Q: What surface of the target does the binder cover?

A: A patch made mostly of loops, with some helix and a little strand, on a murein L,D-transpeptidase catalytic domain family protein from Sphingorhabdus. The binder is a 126-residue nanobody. Every structure and ranking here comes from computation, with no experiment behind it.

Q: Here is the target, possibly one domain of the protein: MHKSRIRNHDLIALADFSKPSRDPRFYIVDLRNGSSAHYLVAHGKGSDPSHSGWVQNFSNVHGSEATSAGSYLVSDTYIGQYGESRRLIGLDPQNDQAEARAIVIHPAWYVNQSLIHDQGKIGRSQGCFAFAKNDINVILERVAPGCLLYADKV

And here is the starting nanobody: EVQLVESGGGLVQAGDSLRLSCTASGRTSSIYLVAWFRQAPGKEREFVSVIEWGDGDTDYADSVRGRFSISADSAKNTVYLQMNSLKPEDTAVYYCAVVTKKDVLYPNGASVYSHWGQGTQVTVSS

This is the structural model for those sequences.
């Protein structure tokens, strides 16, 4: 059962896609004391085809390049062309294609304050959860295998 | 194969504007990023600006941010660098470059670019 695979109950990661990409809308919440840290996170091109900076739609379809809403199990790390990346397993019907679609946590050049300053928004991924290069080590350290990541409009 | 041809360089006065063009030919459907680099006499080649082909996301070196603007016309397979408020320190040979692999982490690094143009000279007199 996918529910039993979440082994870390002290911490949750939340991506609030009701907010624009220019806002630090990814939260790491320590459930023991309520403290949180906030980070920029990109959404998929297929979720925002006009590049408005706002998620318009979620999709689980292979090739859509869209972000999928729902609960994710944070899984293993691997070294890819982006460097260290974190696999995600979709736990809900609306994101259960995440592994097949290779949806991961990874760093990206297009997530940073300079883009926000220049164009009012950050770039978009192909559906992955993409983070600033300066943030990725903290993200990978804290949002470790066994954690829950939840993505939706809140 | 991708081939790149820069044009639009020249001699201008400080404070003037100039627009460079980089026209791509060949297997242009494989292009992910197009960047401008420049090399002043006696200096290392340095990053100027980058654009994602098709999607339009951009970035700039701090020395040109706010003065230079990169854009693309996909119908013409051409990337432009609009250079405003030019300074003598902008004097250099300007090169366009492309990378065809996706998800480059550090687009400001010249070593990630697989194809380069021959360059166009920009000279800014004071």
């Amino acid at each position: 059962m996918h529910k039993s695979r979440i082994r870390n109950h002290d911490l949750i990661a939340l991506a609030d896609f009701s907010k624009p990409s220019r806002d630090p809308r990814f939260y790491i919440v320590d459930l023991r004391n309520g403290s949180s840290a906030h980070y920029l996170v990109a959404h998929g091109k297929g979720s925002d085809p006009s590049h408005s900076g706002w998620v318009q739609n979620f999709s689980n379809v292979h090739g859509s390049e869209a972000t999928s809403a729902g609960s994710y199990l944070v899984s293993d790390t691997y070294i890819g062309q982006y460097g260290e990346s974190r696999r995600l397993i979709g736990l809900d019907p609306q994101n259960d294609q995440a592994e097949a679609r290779a949806i991961v946590i990874h760093p990206a050049w297009y997530v940073n304050q300079s883009l926000i300053h220049d164009q009012g928004k950050i770039g978009r991924s192909q559906g992955c959860f993409a983070f600033a290069k300066n943030d990725i080590n903290v993200i990978l350290e804290r949002v470790a295998p066994g954690c829950l990541l939840y993505a939706d409009k809140v | 194969e991708v081939q790149l041809v820069e044009s639009g360089g020249g001699l201008v006065q400080a404070g003037d504007s100039l627009r460079l063009s980089c026209t791509a030919s060949g297997r242009t459907s494989s292009i992910y990023l197009v960047a401008w680099f420049r090399q002043a006499p006696g200096k290392e080649r340095e990053f100027v600006s980058v654009i994602e082909w098709g999607d339009g996301d951009t970035d700039y070196a701090d020395s040109v941010r706010g003065r230079f603007s990169i854009s693309a016309d996909s119908a013409k397979n051409t990337v432009y660098l609009q250079m405003n408020s030019l300074k003598p320190e902008d004097t250099a040979v300007y090169y366009c470059a492309v990378v065809t692999k996706k998800d480059v982490l550090y687009p400001n690094g010249a070593s990630v670019y697989s194809h380069w143009g021959q360059g166009t000279q920009v000279t800014v007199s004071s």

How are the candidates compared?

A: Each is made from the template, meaning the best design so far, and ranked against it. Substitutions are always in the binder, and numbering runs sequentially along each chain, without an antibody scheme.

Q: What does D55R in CDR2 do?

A: It ranks far worse. D55 forms salt bridges with the target's K45 and R124, whereas the arginine candidate cannot be placed reliably. Reversing the charge beside these basic residues probably removes an anchor the starting design depends on.

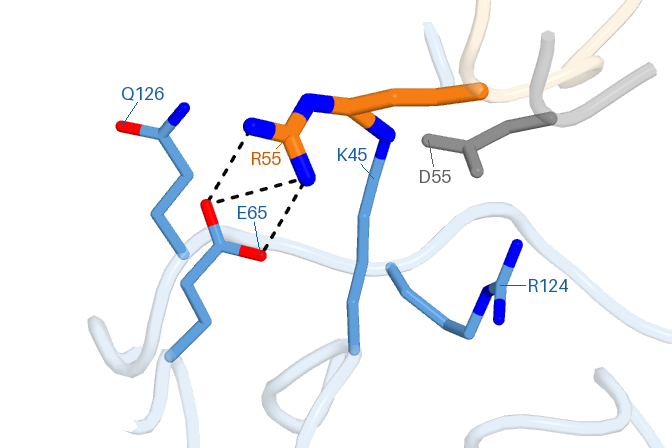
D55R is shown with target K45, E65, R124 and Q126; in close-ups, old side chains are gray, new ones orange and target residues blue. Throughout, dashed lines are the polar contacts of just the one model drawn; the text follows the consensus of the predictions, so the two can differ.

Q: And L105R in CDR3?

A: This is predicted to be very harmful. L105 rests against the target's P107 and K133, and with arginine the binding arrangement becomes uncertain. A proline ring and a lysine's hydrocarbon stem plausibly suit leucine better than a charged side chain.

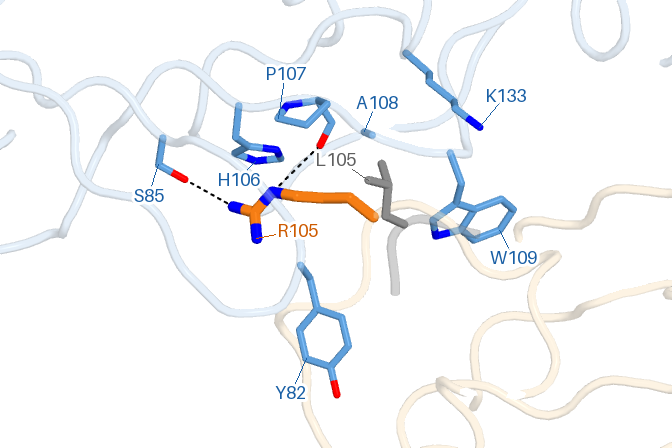
L105R is shown with target Y82, P107, A108, W109 and K133.

Q: How does T58Y in CDR2 fare?

A: It ranks worse. T58 only grazes the target's W109, L115 and Q119. The tyrosine candidate has no dependable placement, so contacts cannot explain the loss.

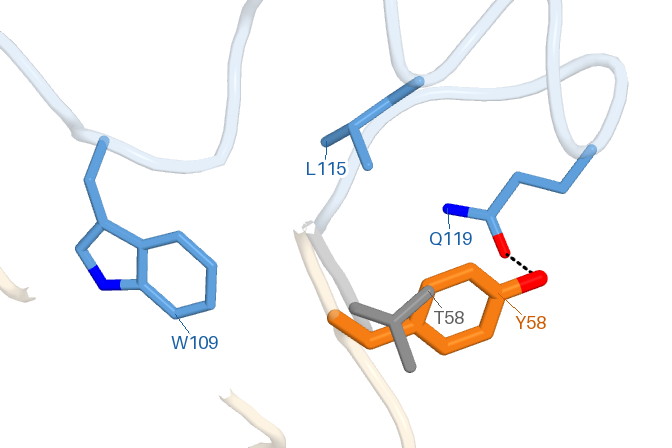
T58Y is shown with target W109, L115 and Q119.

Q: What about its neighbour, D57M?

A: That is predicted to be harmless, ranking about level. D57 hydrogen-bonds to the target's H51 and Q119, while methionine lies against both and also reaches L115, I122 and G123. Broader nonpolar contact may offset the lost bonds. The starting design remains the template.

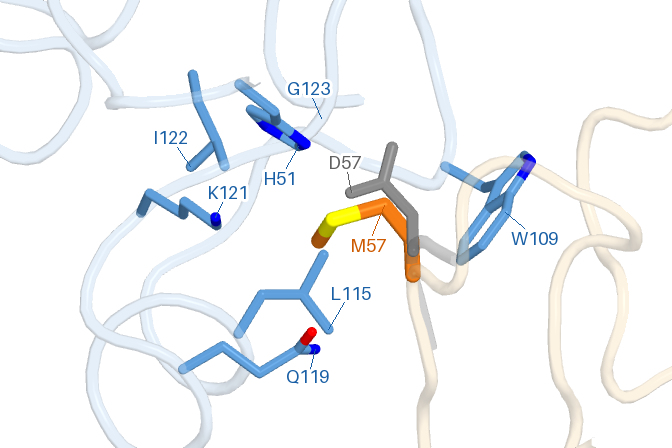
D57M is shown with target H51, L115, Q119, I122 and G123.

Q: Suppose D55R and T58Y are combined with K102F in CDR3?

A: The modelled interface deteriorates sharply. In the template, D55 has its salt bridges and K102 just brushes the target's Q126, but this candidate finds no trustworthy position. D55R and T58Y each hurt alone, so little can be inferred about K102F.

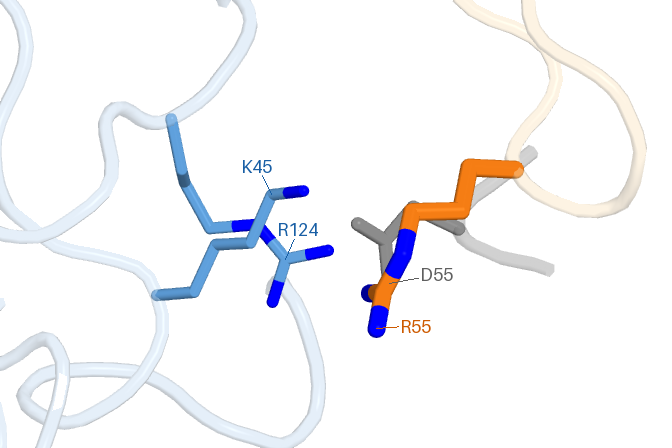
D55R is shown with target K45 and R124.

Q: What happens with D57M and T58Y together?

A: The modelled interface improves, and both are carried into the template. M57 again trades aspartate's hydrogen bonds for contact with the target's H51, L115, Q119, I122 and G123. Y58 leans on Q119 and makes a backbone hydrogen bond with it, where threonine was barely in reach. Neither helps alone, so the gain belongs to the pair; methionine may seat the loop in a way that accommodates the ring.

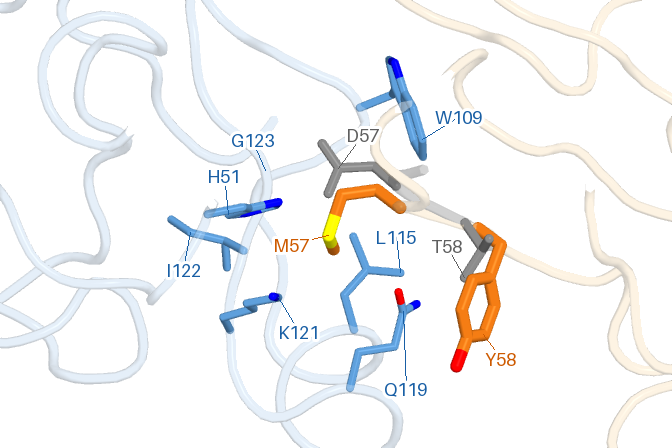
D57M and T58Y are shown with target H51, L115, Q119, I122 and G123.

Q: How does L105F in CDR3 compare?

A: It ranks worse. Leucine here touches the target's P107, A108 and K133; phenylalanine keeps P107 but swaps the others for Y82. Despite some new contacts from CDR2, binder Y32 loses its hydrogen bond to target W109, and framework R65 its salt bridge to target D118. The larger ring seems to fit poorly and shift the binder.

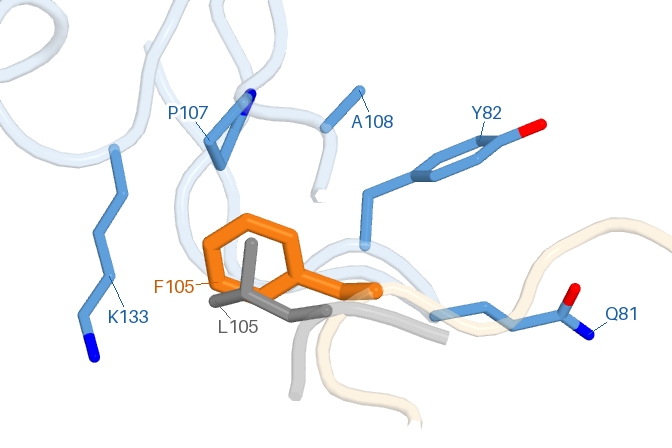
L105F is shown with target Y82, P107, A108 and K133.

Q: What about Y32S in CDR1, with K102Q and D103N in CDR3?

A: The set is predicted to be harmless, and the template stays. Serine gives up Y32's hydrogen bond to the target's W109. Meanwhile Q102 sits more closely against target Q126, and N103 hydrogen-bonds to Y82 and Q126, where D103 simply rested on Q81 and Y82. Gains and losses may cancel.

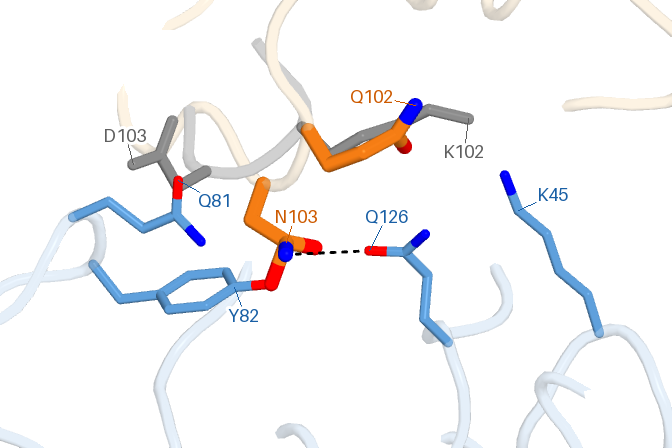
D103N and K102Q are shown with target Q81, Y82 and Q126.

Q: And L33V in CDR1, with K102N and D103E?

A: These are predicted to be harmful. The shorter valine keeps little of L33's contact with the target's W109. N102 meets Q126, but E103 loses Y82 and only skims Q81. Binder L105 also slips from target A108 and K133 toward Y82, and the salt bridge to target D118 disappears. The blame cannot be assigned to one substitution.

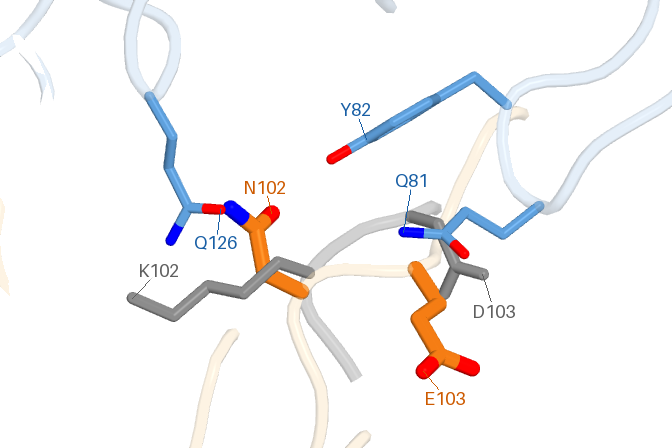
D103E and K102N are shown with target Q81, Y82 and Q126.

Q: What does K102F do by itself?

A: It ranks better and joins the template. Lysine hardly reaches the target's Y82 and Q126, whereas F102 lies against Q126 and makes a backbone hydrogen bond with Y82. Binder D55 also gains a backbone hydrogen bond with target H51. A flat ring may cover glutamine's amide better than a flexible, charged lysine does.

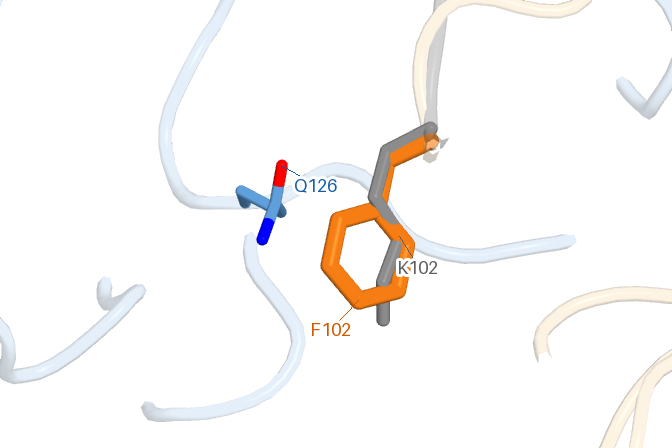
K102F is shown with target Q126.

Q: How does D55R fare on this template?

A: It ranks about the same and is not kept. D55 now holds the target's H51 and R124 through backbone hydrogen bonds, which R55 preserves while adding contact with S50. Binder G54 gains a backbone bond with R124 too. The contrast with the starting design suggests that this loop no longer relies on aspartate's charge.

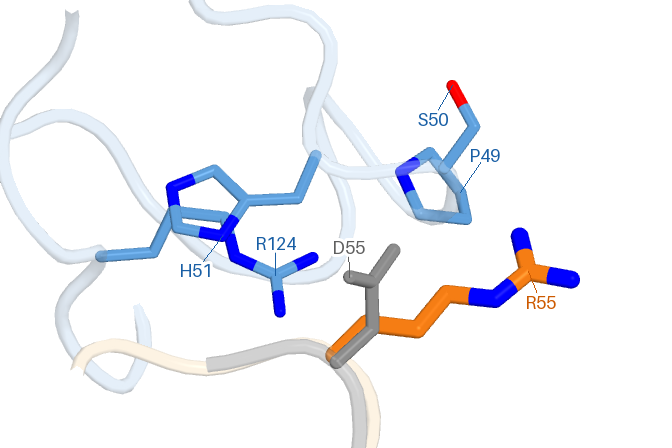
D55R is shown with target P49, S50, H51 and R124.

Q: What comes of Y32V, Y58T and V104I, spread across the CDRs?

A: The candidate ranks far worse. V32 loses the hydrogen bond to the target's W109, and I104 is as marginal there as valine was. T58 hydrogen-bonds to Q119 but lacks the tyrosine's close fit against it, and binder M57 loses contact with target K121. Breaking up the M57 and Y58 pair is a plausible cause, though it is not isolated.

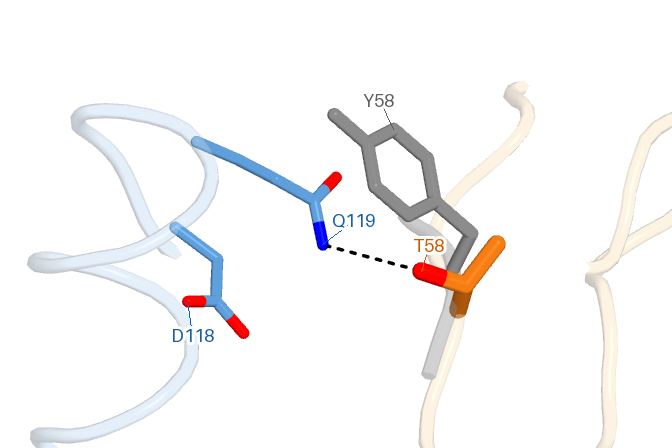
Y58T is shown with target D118 and Q119.

Q: And G56E in CDR2 with Y106G in CDR3?

A: The modelled interface deteriorates badly. Glycine removes the ring that lay against the target's K133, while E56, like G56, makes only glancing contact. Nearby, binder D55, M57 and L105 lose their links to target H51, K121 and A108, respectively. Either the missing ring or a CDR2 turn deprived of glycine's flexibility could be responsible.

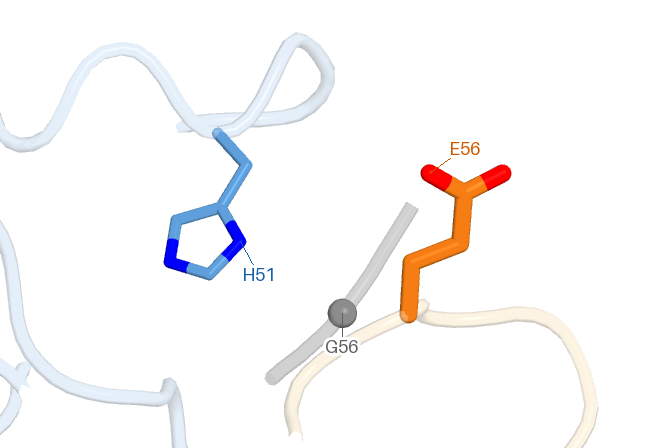
G56E is shown with target H51.

Q: What about D55Q with L105E?

A: They are predicted to be strongly harmful. Q55 loses the backbone hydrogen bonds with the target's H51 and R124. E105 leaves P107, A108 and K133 for Y82, forming no salt bridge with the lysine. This fits a preference for leucine at 105, although D55Q may share the blame.

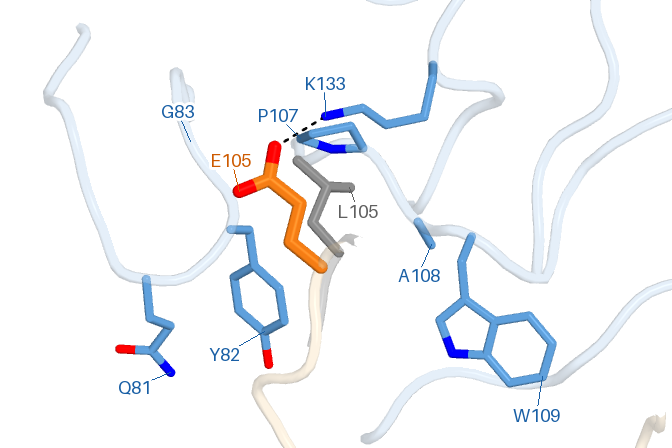
L105E is shown with target Y82, P107, A108 and K133.

Q: How do G54D and D55R in CDR2 fare with T100R in CDR3?

A: Together they are predicted to be helpful, and all enter the template. D54 forms a salt bridge with the target's K45, where glycine had no lasting contact. R55 keeps the backbone bonds with H51 and R124, lies along K45, forms a salt bridge with target E65 and hydrogen-bonds to the backbone of R124 and S125. Position 100 stays clear of the target with either residue. Since D55R alone is neutral on the same template, its partners matter; D54 may balance K45's charge and let arginine settle in.

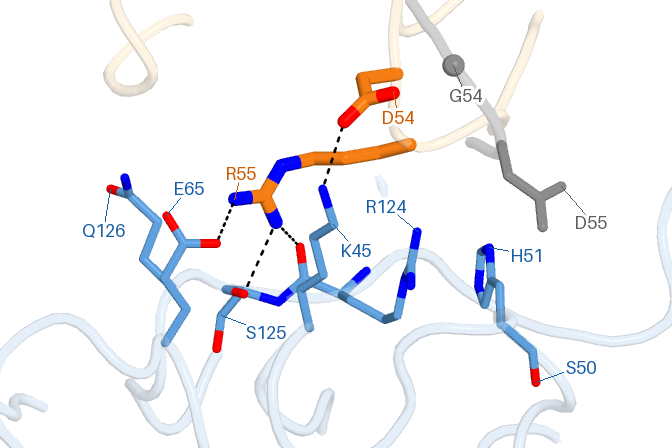
D55R and G54D are shown with target K45, H51, E65, R124 and S125.

Q: What about Y32F with D54E?

A: That ranks far worse. Phenylalanine lacks the hydroxyl and loses Y32's hydrogen bond to the target's W109, while E54 retains the salt bridge to K45. The contacts do not fully explain so large a drop, since the Y32S candidate loses the same bond and holds level.

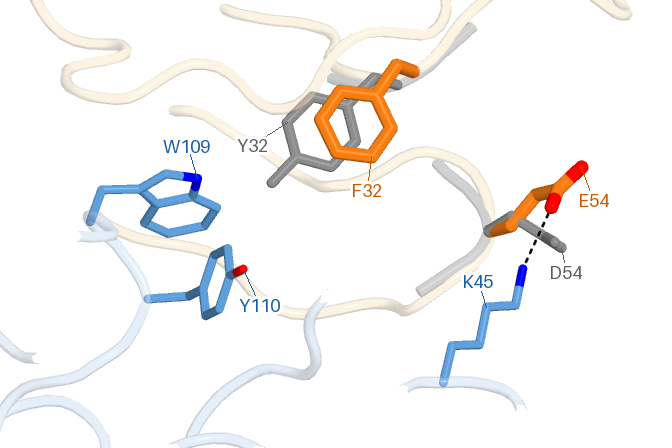
D54E and Y32F are shown with target K45, W109 and Y110.

Q: Which design is best overall?

A: The one carrying G54D, D55R, D57M, T58Y, T100R and K102F. It ranks far better than the start, and its predicted interface is confident.

Its sequence is: EVQLVESGGGLVQAGDSLRLSCTASGRTSSIYLVAWFRQAPGKEREFVSVIEWDRGMYDYADSVRGRFSISADSAKNTVYLQMNSLKPEDTAVYYCAVVRKFDVLYPNGASVYSHWGQGTQVTVSS

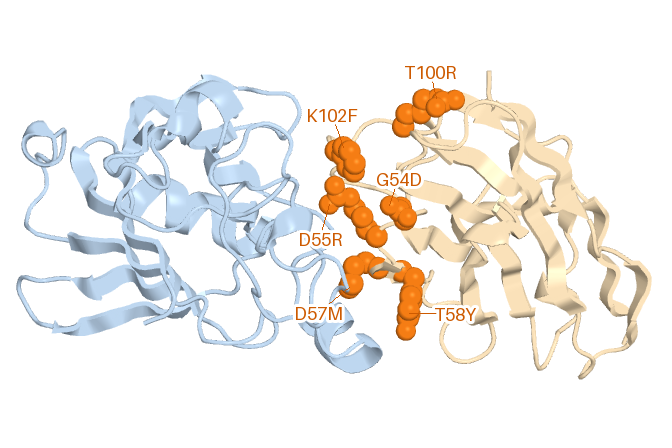
The final complex is shown with the target in pale blue, the binder in pale orange and side chains that differ from the start as orange spheres.

Q: What does this target want from a binder?

A: In CDR2, the predictions favor matched charges: aspartate at 54 facing target K45, and arginine at 55 reaching target E65 and the backbone of R124 and S125. They also favor flexible, nonpolar methionine at 57, spread over target H51, L115, I122 and G123, paired with tyrosine at 58 against Q119.

In CDR3, they favor an aromatic ring at 102 against target Q126, and leucine at 105 against P107, A108 and K133. The best design also keeps binder Y106 on target K133, binder Y32, L33 and P107 around target W109, and framework R65 paired with target D118, though none of these is tested alone.

The predictions disfavor charge or an aromatic ring at 105, and introducing R55 or Y58 without supporting substitutions. Trimming L33, Y58 or Y106, or putting glutamate at 54, 56 or 103, also looks risky, but that evidence comes only from combined changes.